The target is the cAMP receptor protein from Thalassoglobus.

Target sequence: MSPEAKKHIQQFHKEIRSSRILDNLTLGEIERMGDHVRFDDFIKGADILSEGNTYQGLWLILDGTCKVIKRCGDQENVLATLEPGTVFGEMSFFECVPHSASVRAETNVKTLCLTREEFEALRTSCGTVNEKIAINLVKLISERLRRMDGWTCELIETDGSTQQHQEWHDFRARLYSDIFD

Starting binder, a nanobody numbered sequentially along its chain: QVQLQESGGGTVQPGGSLKLSCSAAPEYFSSFNVVGWFRQAPGQEREFVAGIQLDSGNKYYADSVKGRFTISRDNAMNAVYLQMNSVKAEDTAVYYCAADPHSPFSTTASNYDYWGQGTQVTVSS

The predicted pose of the binder on its target:
């Protein structure tokens, strides 16, 4: 592990140890991963991920905040604010598909990044780390989907109409179908 | 190994202007995603000055140069320019061009794979 990677891991050990993608990694496994990660700085206003691009990587925010932004017509809508310890890039990490939203630095931001290329290289040096990261990513995605289900339920209860409840159930059925025409 | 070539450095009076250029062979330039300018004064660490993301055209500036420097590109010439206006004594440094083919824009110098040799800018009082 390079001296610079060791310094960053020590400096941001709380964010690293609390992150969803690095859950249950031993200290030795984190050190081995340290040979395969990049530490990046982004200035306020920079798009770390751009909607429509196919960059493949997992980013862990170490310092600063980001916004998730989706363009709807001529307007940009803020979908979320991301804090230190939060991971993004997860939805395109295993599939080379366009990012559905942009991630923009709201402040100056520091990240730890595991590119898809370096993730594959980890399989040769420490396959156990690959397995743990992949499982953690599935858990993270599943949790985000369950939150969406909970929000949908909450929105339906707030509006209270029988028609809206049926529309929500119909939408959810389409969400789990294979094909949209 | 790919080599970036800087030009345009020199001596300039405070308040004056200079234009720096960074170029590479077309086959390498077409593969770059980001181009940045960094500078290093004697006894200082290399610091970010300005950058451009080539696919989007998005431009980024360090606070110390914002409003005074402008980064631009010329696709026909396979070059990136740094227009330095209203220069100050603290702008005296060696200016380096750096490029990377795969990163989102970053101000971290060690994450850039390709570097020029540097060009000296001296702001004389």

All structures here are predicted, and each mutation's effect comes from comparing modelled interfaces rather than from measurement.

## Variant 1: S103P+P104F

After S103P+P104F, the binder is predicted to hold the target more tightly than the starting design does. In its CDR3 loop, P103 trades the serine's hydrogen bond to target R38 for packing against target N53 and Y55. F104 keeps the former proline's contacts with target I48, Y55 and W59 and also reaches R38 and F42, plausibly because a larger ring covers this mostly hydrophobic patch better. Binder H102 also gains packing and a hydrogen bond with Y55. The mutations share the credit, and this variant becomes the reference.

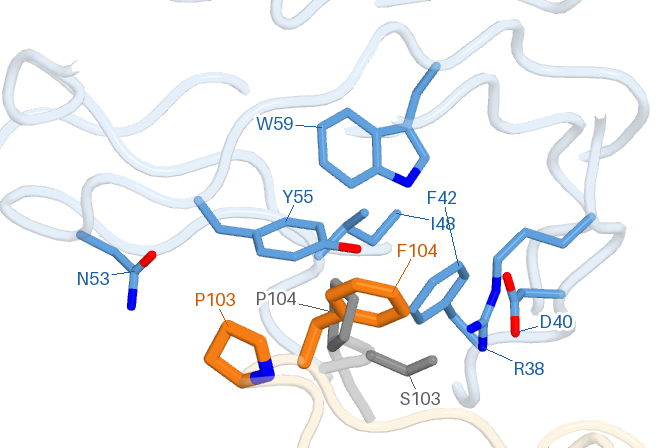
S103P+P104F, with old side chains in gray, new ones in orange and target residues, including R38, Y55 and W59, in blue. Only one of the repeated predictions is pictured each time, with dashes for its possible hydrogen bonds; a bond that most other predictions lack is treated as absent in the text.

## Variant 2: Y60M

The Y60M variant's predicted grip on the target is looser than the reference's. In CDR2, methionine preserves the tyrosine's packing on target I43 and A46 and adds G45, while binder D100 gains a salt bridge to target R38. However, binder P103 loses target N53, and binder S106 loses a hydrogen bond to the target's D41 backbone. A flexible chain may support this interface less well than a rigid ring. Y60 stays.

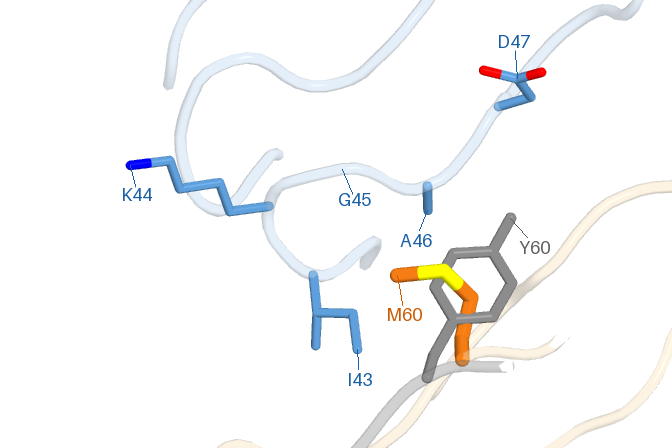
Y60M beside the target stretch from I43 to D47.

## Variant 3: Y112W

Introduced into the binder, Y112W gives a greatly improved predicted affinity. The contacts do not explain it: neither residue at this CDR3 position steadily touches the target, and hydrogen bonds from binder H102 to target Y55 and from binder S106 to the target's D41 backbone disappear. The larger ring might brace the loop from within. This variant is the new reference.

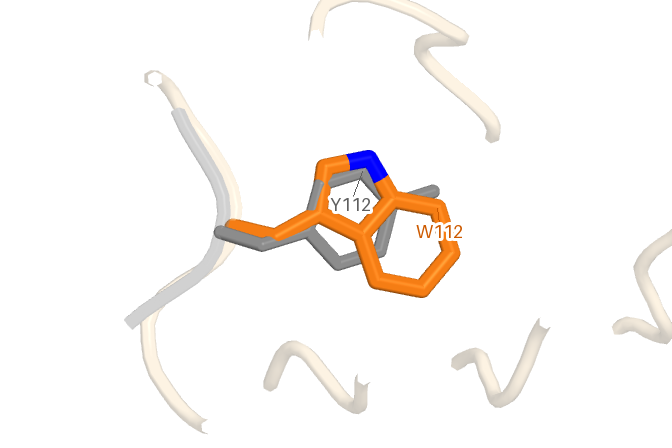
Y112W, with no target residue close enough to be drawn.

## Variant 4: N111S

After N111S, the modelled binder holds the target far more loosely than the reference does. The CDR3 asparagine packs against target R38 and hydrogen bonds to D40 and the backbone of F39. Serine bonds to R38 and D40 but loses both the packing and the backbone link. The longer amide probably spans this site in a way a short hydroxyl cannot, and N111 is retained.

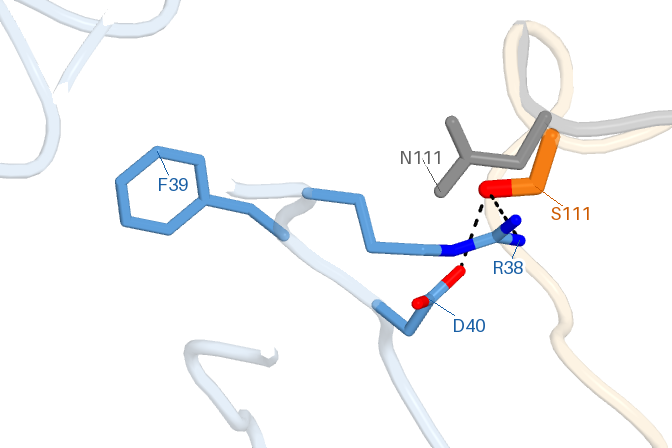
N111S with target R38, F39 and D40.

## Variant 5: Y60L+T107Y

The Y60L+T107Y variant's expected grip is much looser than before. In the reference, Y60 rests on target I43 and A46, and T107 in CDR3 hydrogen bonds to the backbone of target D41, in a strand. The variant cannot be placed reliably on the target, so its contacts are unknown. Losing one ring or crowding the strand with another could be responsible, and neither mutation is kept.

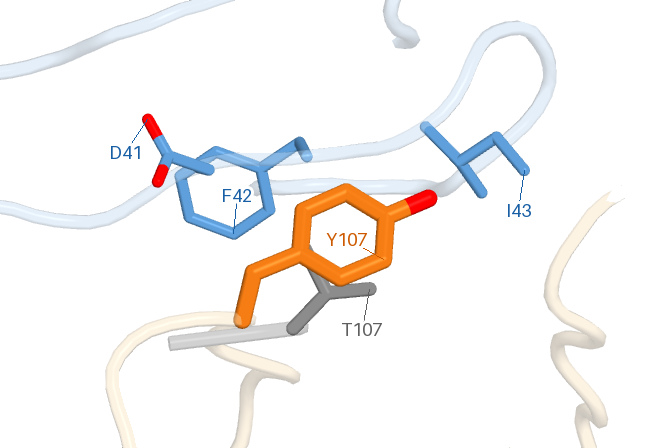
The T107Y mutation near target D41, F42 and I43.

## Variant 6: T107N+T108K

With T107N+T108K in CDR3, predicted affinity is severely compromised. N107 keeps the backbone pairing with target D41 and packs along D41 to I43, while K108 forms a salt bridge with target E4, on a helix. Binder Y60 and F105 gain contacts too. Yet the threonines' other hydrogen bonds to D41, both backbone and side chain, are gone. These short polar links seem worth more than the added contacts, and both threonines remain.

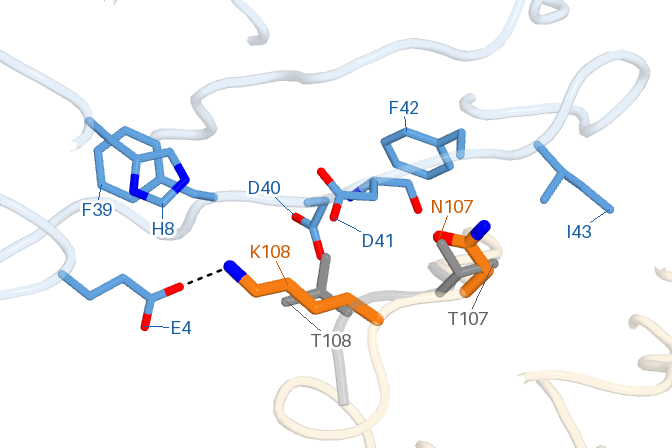
T107N+T108K with target residues including E4, D41 and I43.

## Variant 7: S106G

After S106G, the binder is predicted to hold on much more loosely than the reference. The CDR3 serine packs against target D40 and hydrogen bonds to it, whereas glycine only grazes the strand. Binder T108 picks up contacts with D40, but binder H102 loses a hydrogen bond to target R38. The missing hydroxyl and glycine's extra flexibility are both plausible costs. S106 stays.

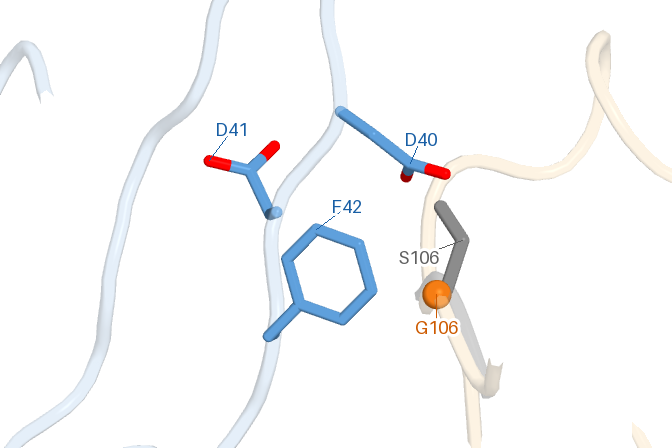
S106G alongside target D40, D41 and F42.

## Variant 8: P103M

The P103M variant's computed grip is far looser than before. Proline sits against target N53 and Y55, while methionine leaves them and merely brushes R38 and D40. Binder H102 again loses its bond to R38. Proline's ring probably both fits this spot and constrains the loop, so its value would lie in shape more than hydrophobicity. The reference is unchanged.

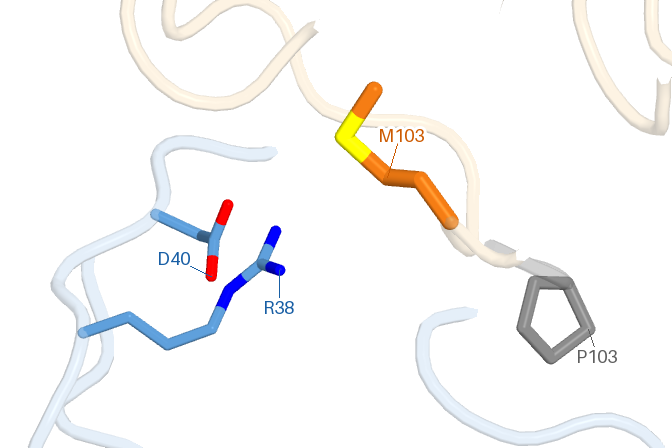
P103M near target R38 and D40, with the old binder laid onto the new pose.

## Variant 9: Y60F+N111D

Introduced together, Y60F+N111D leave the predicted affinity badly compromised. No dependable binding geometry emerges. Phenylalanine removes only a hydroxyl from the ring that lies on target I43 and A46. Aspartate replaces the amide that bonds to target F39 and D40 with a negative charge, which D40 could repel. The two effects cannot be separated, and both mutations are dropped.

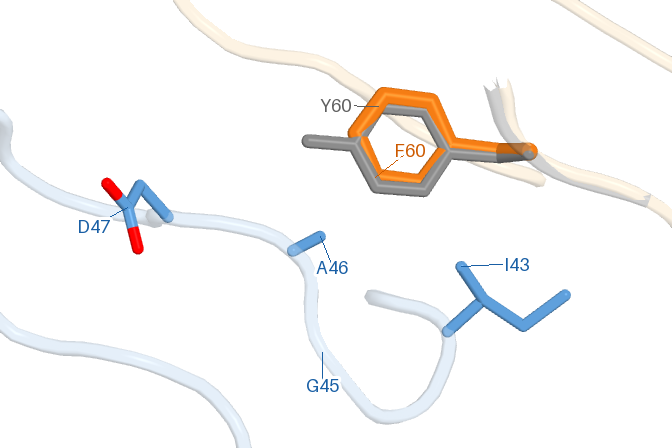
Y60F near target I43, A46 and D47, with the variant laid onto the earlier design's pose.

## Variant 10: Y60I+F105W

After Y60I+F105W, the binder's modelled hold is far looser than the reference's. I60 still packs on target I43 and A46. In CDR3, W105 settles against A46, where phenylalanine only skimmed the surface. Binder T107 gains packing on I43, and binder H102 loses its bond to target R38. These modest shifts do not account for so large a decline, and the reference stands.

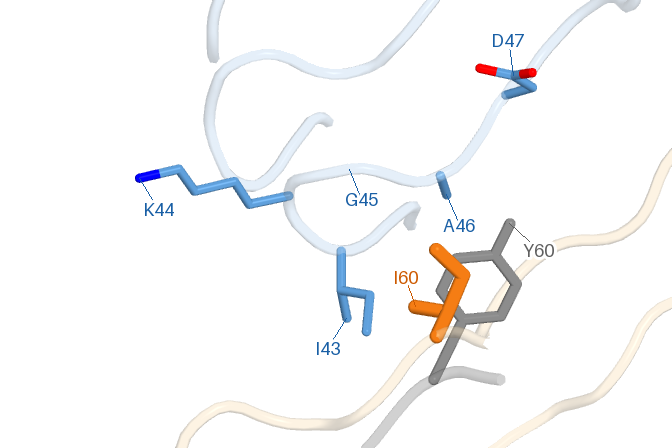
The Y60I mutation beside target I43 through D47.

## Variant 11: F104G+S106D

The F104G+S106D variant's grip is predicted to be much looser than before. The model finds no trustworthy placement for it. Glycine removes the ring that covers target R38, F42, I48, Y55 and W59, and aspartate puts an acid where serine bonds to target D40. Either could be damaging, and neither is carried forward.

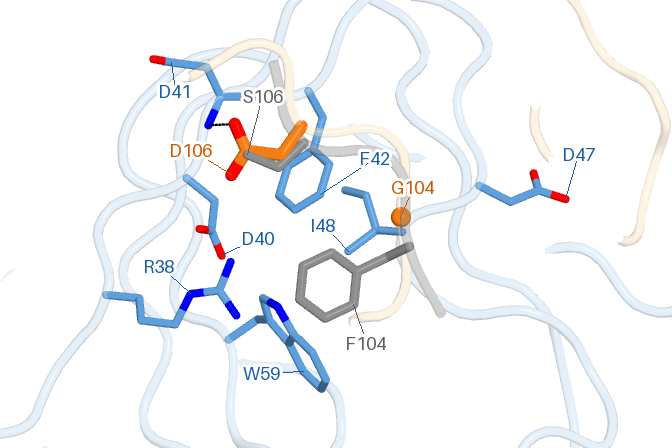
F104G+S106D with target residues including D40, F42, I48 and W59.

## Variant 12: S106D

On its own, S106D gives a sharply compromised predicted affinity. The aspartate forms a salt bridge with target R38 and a hydrogen bond to the D41 backbone, and binder T107 adds packing on target I43. However, the serine's bond to target D40 is replaced by two negative charges in close proximity. Together with the glycine result, this suggests that position 106 needs a hydrogen bond donor for D40. The serine is kept.

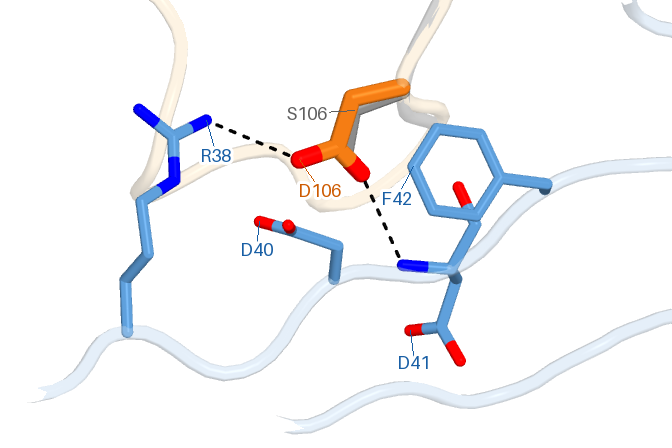
S106D with target R38, D40, D41 and F42.

## Variant 13: F104R+T108S

After F104R+T108S, the binder is expected to hold on far more loosely than the reference. Its position on the target is too uncertain to read contacts from. Arginine would bring a positive charge to phenylalanine's hydrophobic patch, close to target R38. Serine retains a hydroxyl that could bond to target D41 but lacks threonine's methyl group. Arginine seems the harsher change, though it is not tested alone, and both are discarded.

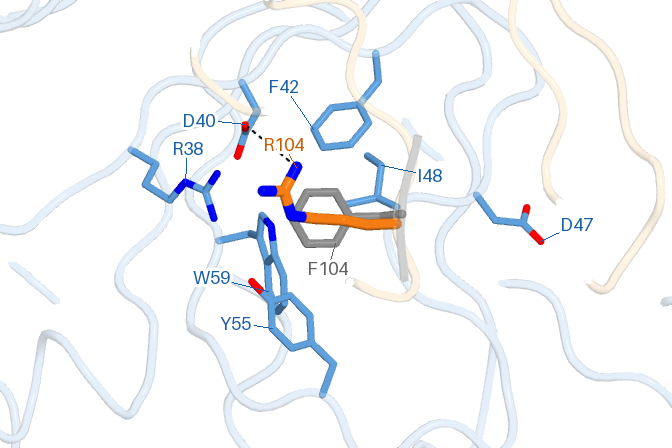
The F104R mutation among target residues including R38, I48, Y55 and W59.

## Variant 14: S106R+T108I

The S106R+T108I variant's modelled grip is much looser than before. Again, no reliable complex is predicted. The pair removes the hydroxyls that bond to target D40 and D41. Arginine could complement D40 in charge but may be too long for the site, and isoleucine's side chain cannot form hydrogen bonds. The reference stays as it is.

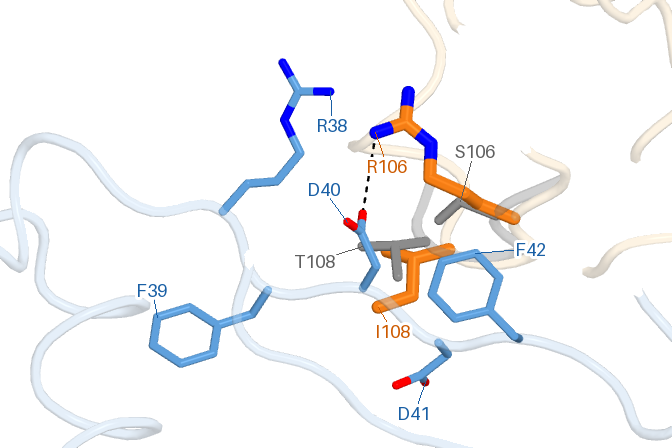
S106R+T108I along the target strand from R38 to F42.

## Variant 15: H102V+F105V

Introduced into CDR3, H102V+F105V give an improved predicted affinity. V102 keeps the histidine's packing on target Y55 but gives up its hydrogen bond to R38. V105, like the phenylalanine before it, makes only glancing contact. Meanwhile, binder Y60 adds packing on target G45 and regains a hydrogen bond to the D47 backbone seen in the starting design. Smaller side chains may let the binder settle more closely, though neither valine can be credited alone. Both are kept.

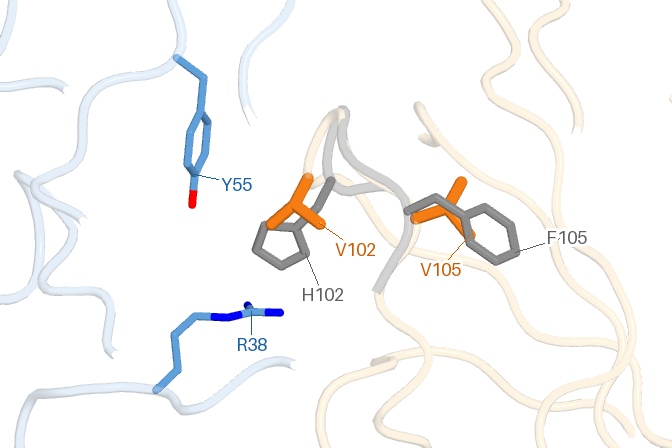
H102V+F105V with target R38 and Y55.

## The resulting design

The best design carries H102V+S103P+P104F+F105V+Y112W. It is predicted to bind far better than the starting nanobody, with a confidently modelled interface.

Its sequence is: QVQLQESGGGTVQPGGSLKLSCSAAPEYFSSFNVVGWFRQAPGQEREFVAGIQLDSGNKYYADSVKGRFTISRDNAMNAVYLQMNSVKAEDTAVYYCAADPVPFVSTTASNWDYWGQGTQVTVSS

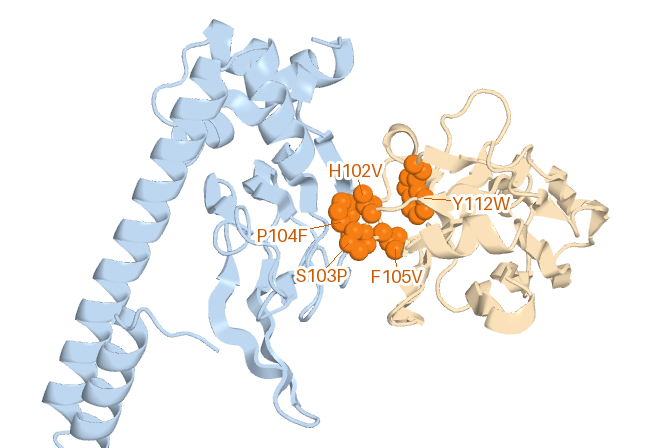
The final complex, with the target in pale blue, the binder in pale orange and side chains that differ from the start as orange spheres.

The predictions favor a binder that combines hydrophobic packing with short hydrogen bonds. An aromatic ring at binder position 104 covers the patch around target F42, I48, Y55 and W59, with proline at 103 against N53 and Y55. Along the target strand from R38 to D41, the preferred partners are small, neutral and polar: binder S106, T107, T108 and N111. Tyrosine at binder position 60 suits the target loop from I43 to D47, although only methionine is compared with it in isolation. Tryptophan is favored at 112 despite making no steady contact, and valines at 102 and 105 are favored as a pair.

The predictions argue against placing an acid beside target D40, shortening binder S106 or N111, or replacing P103 with a flexible chain. They also discourage trading the strand's hydrogen bonds for bulk or charge, since every variant that gains a salt bridge here is predicted to bind less well.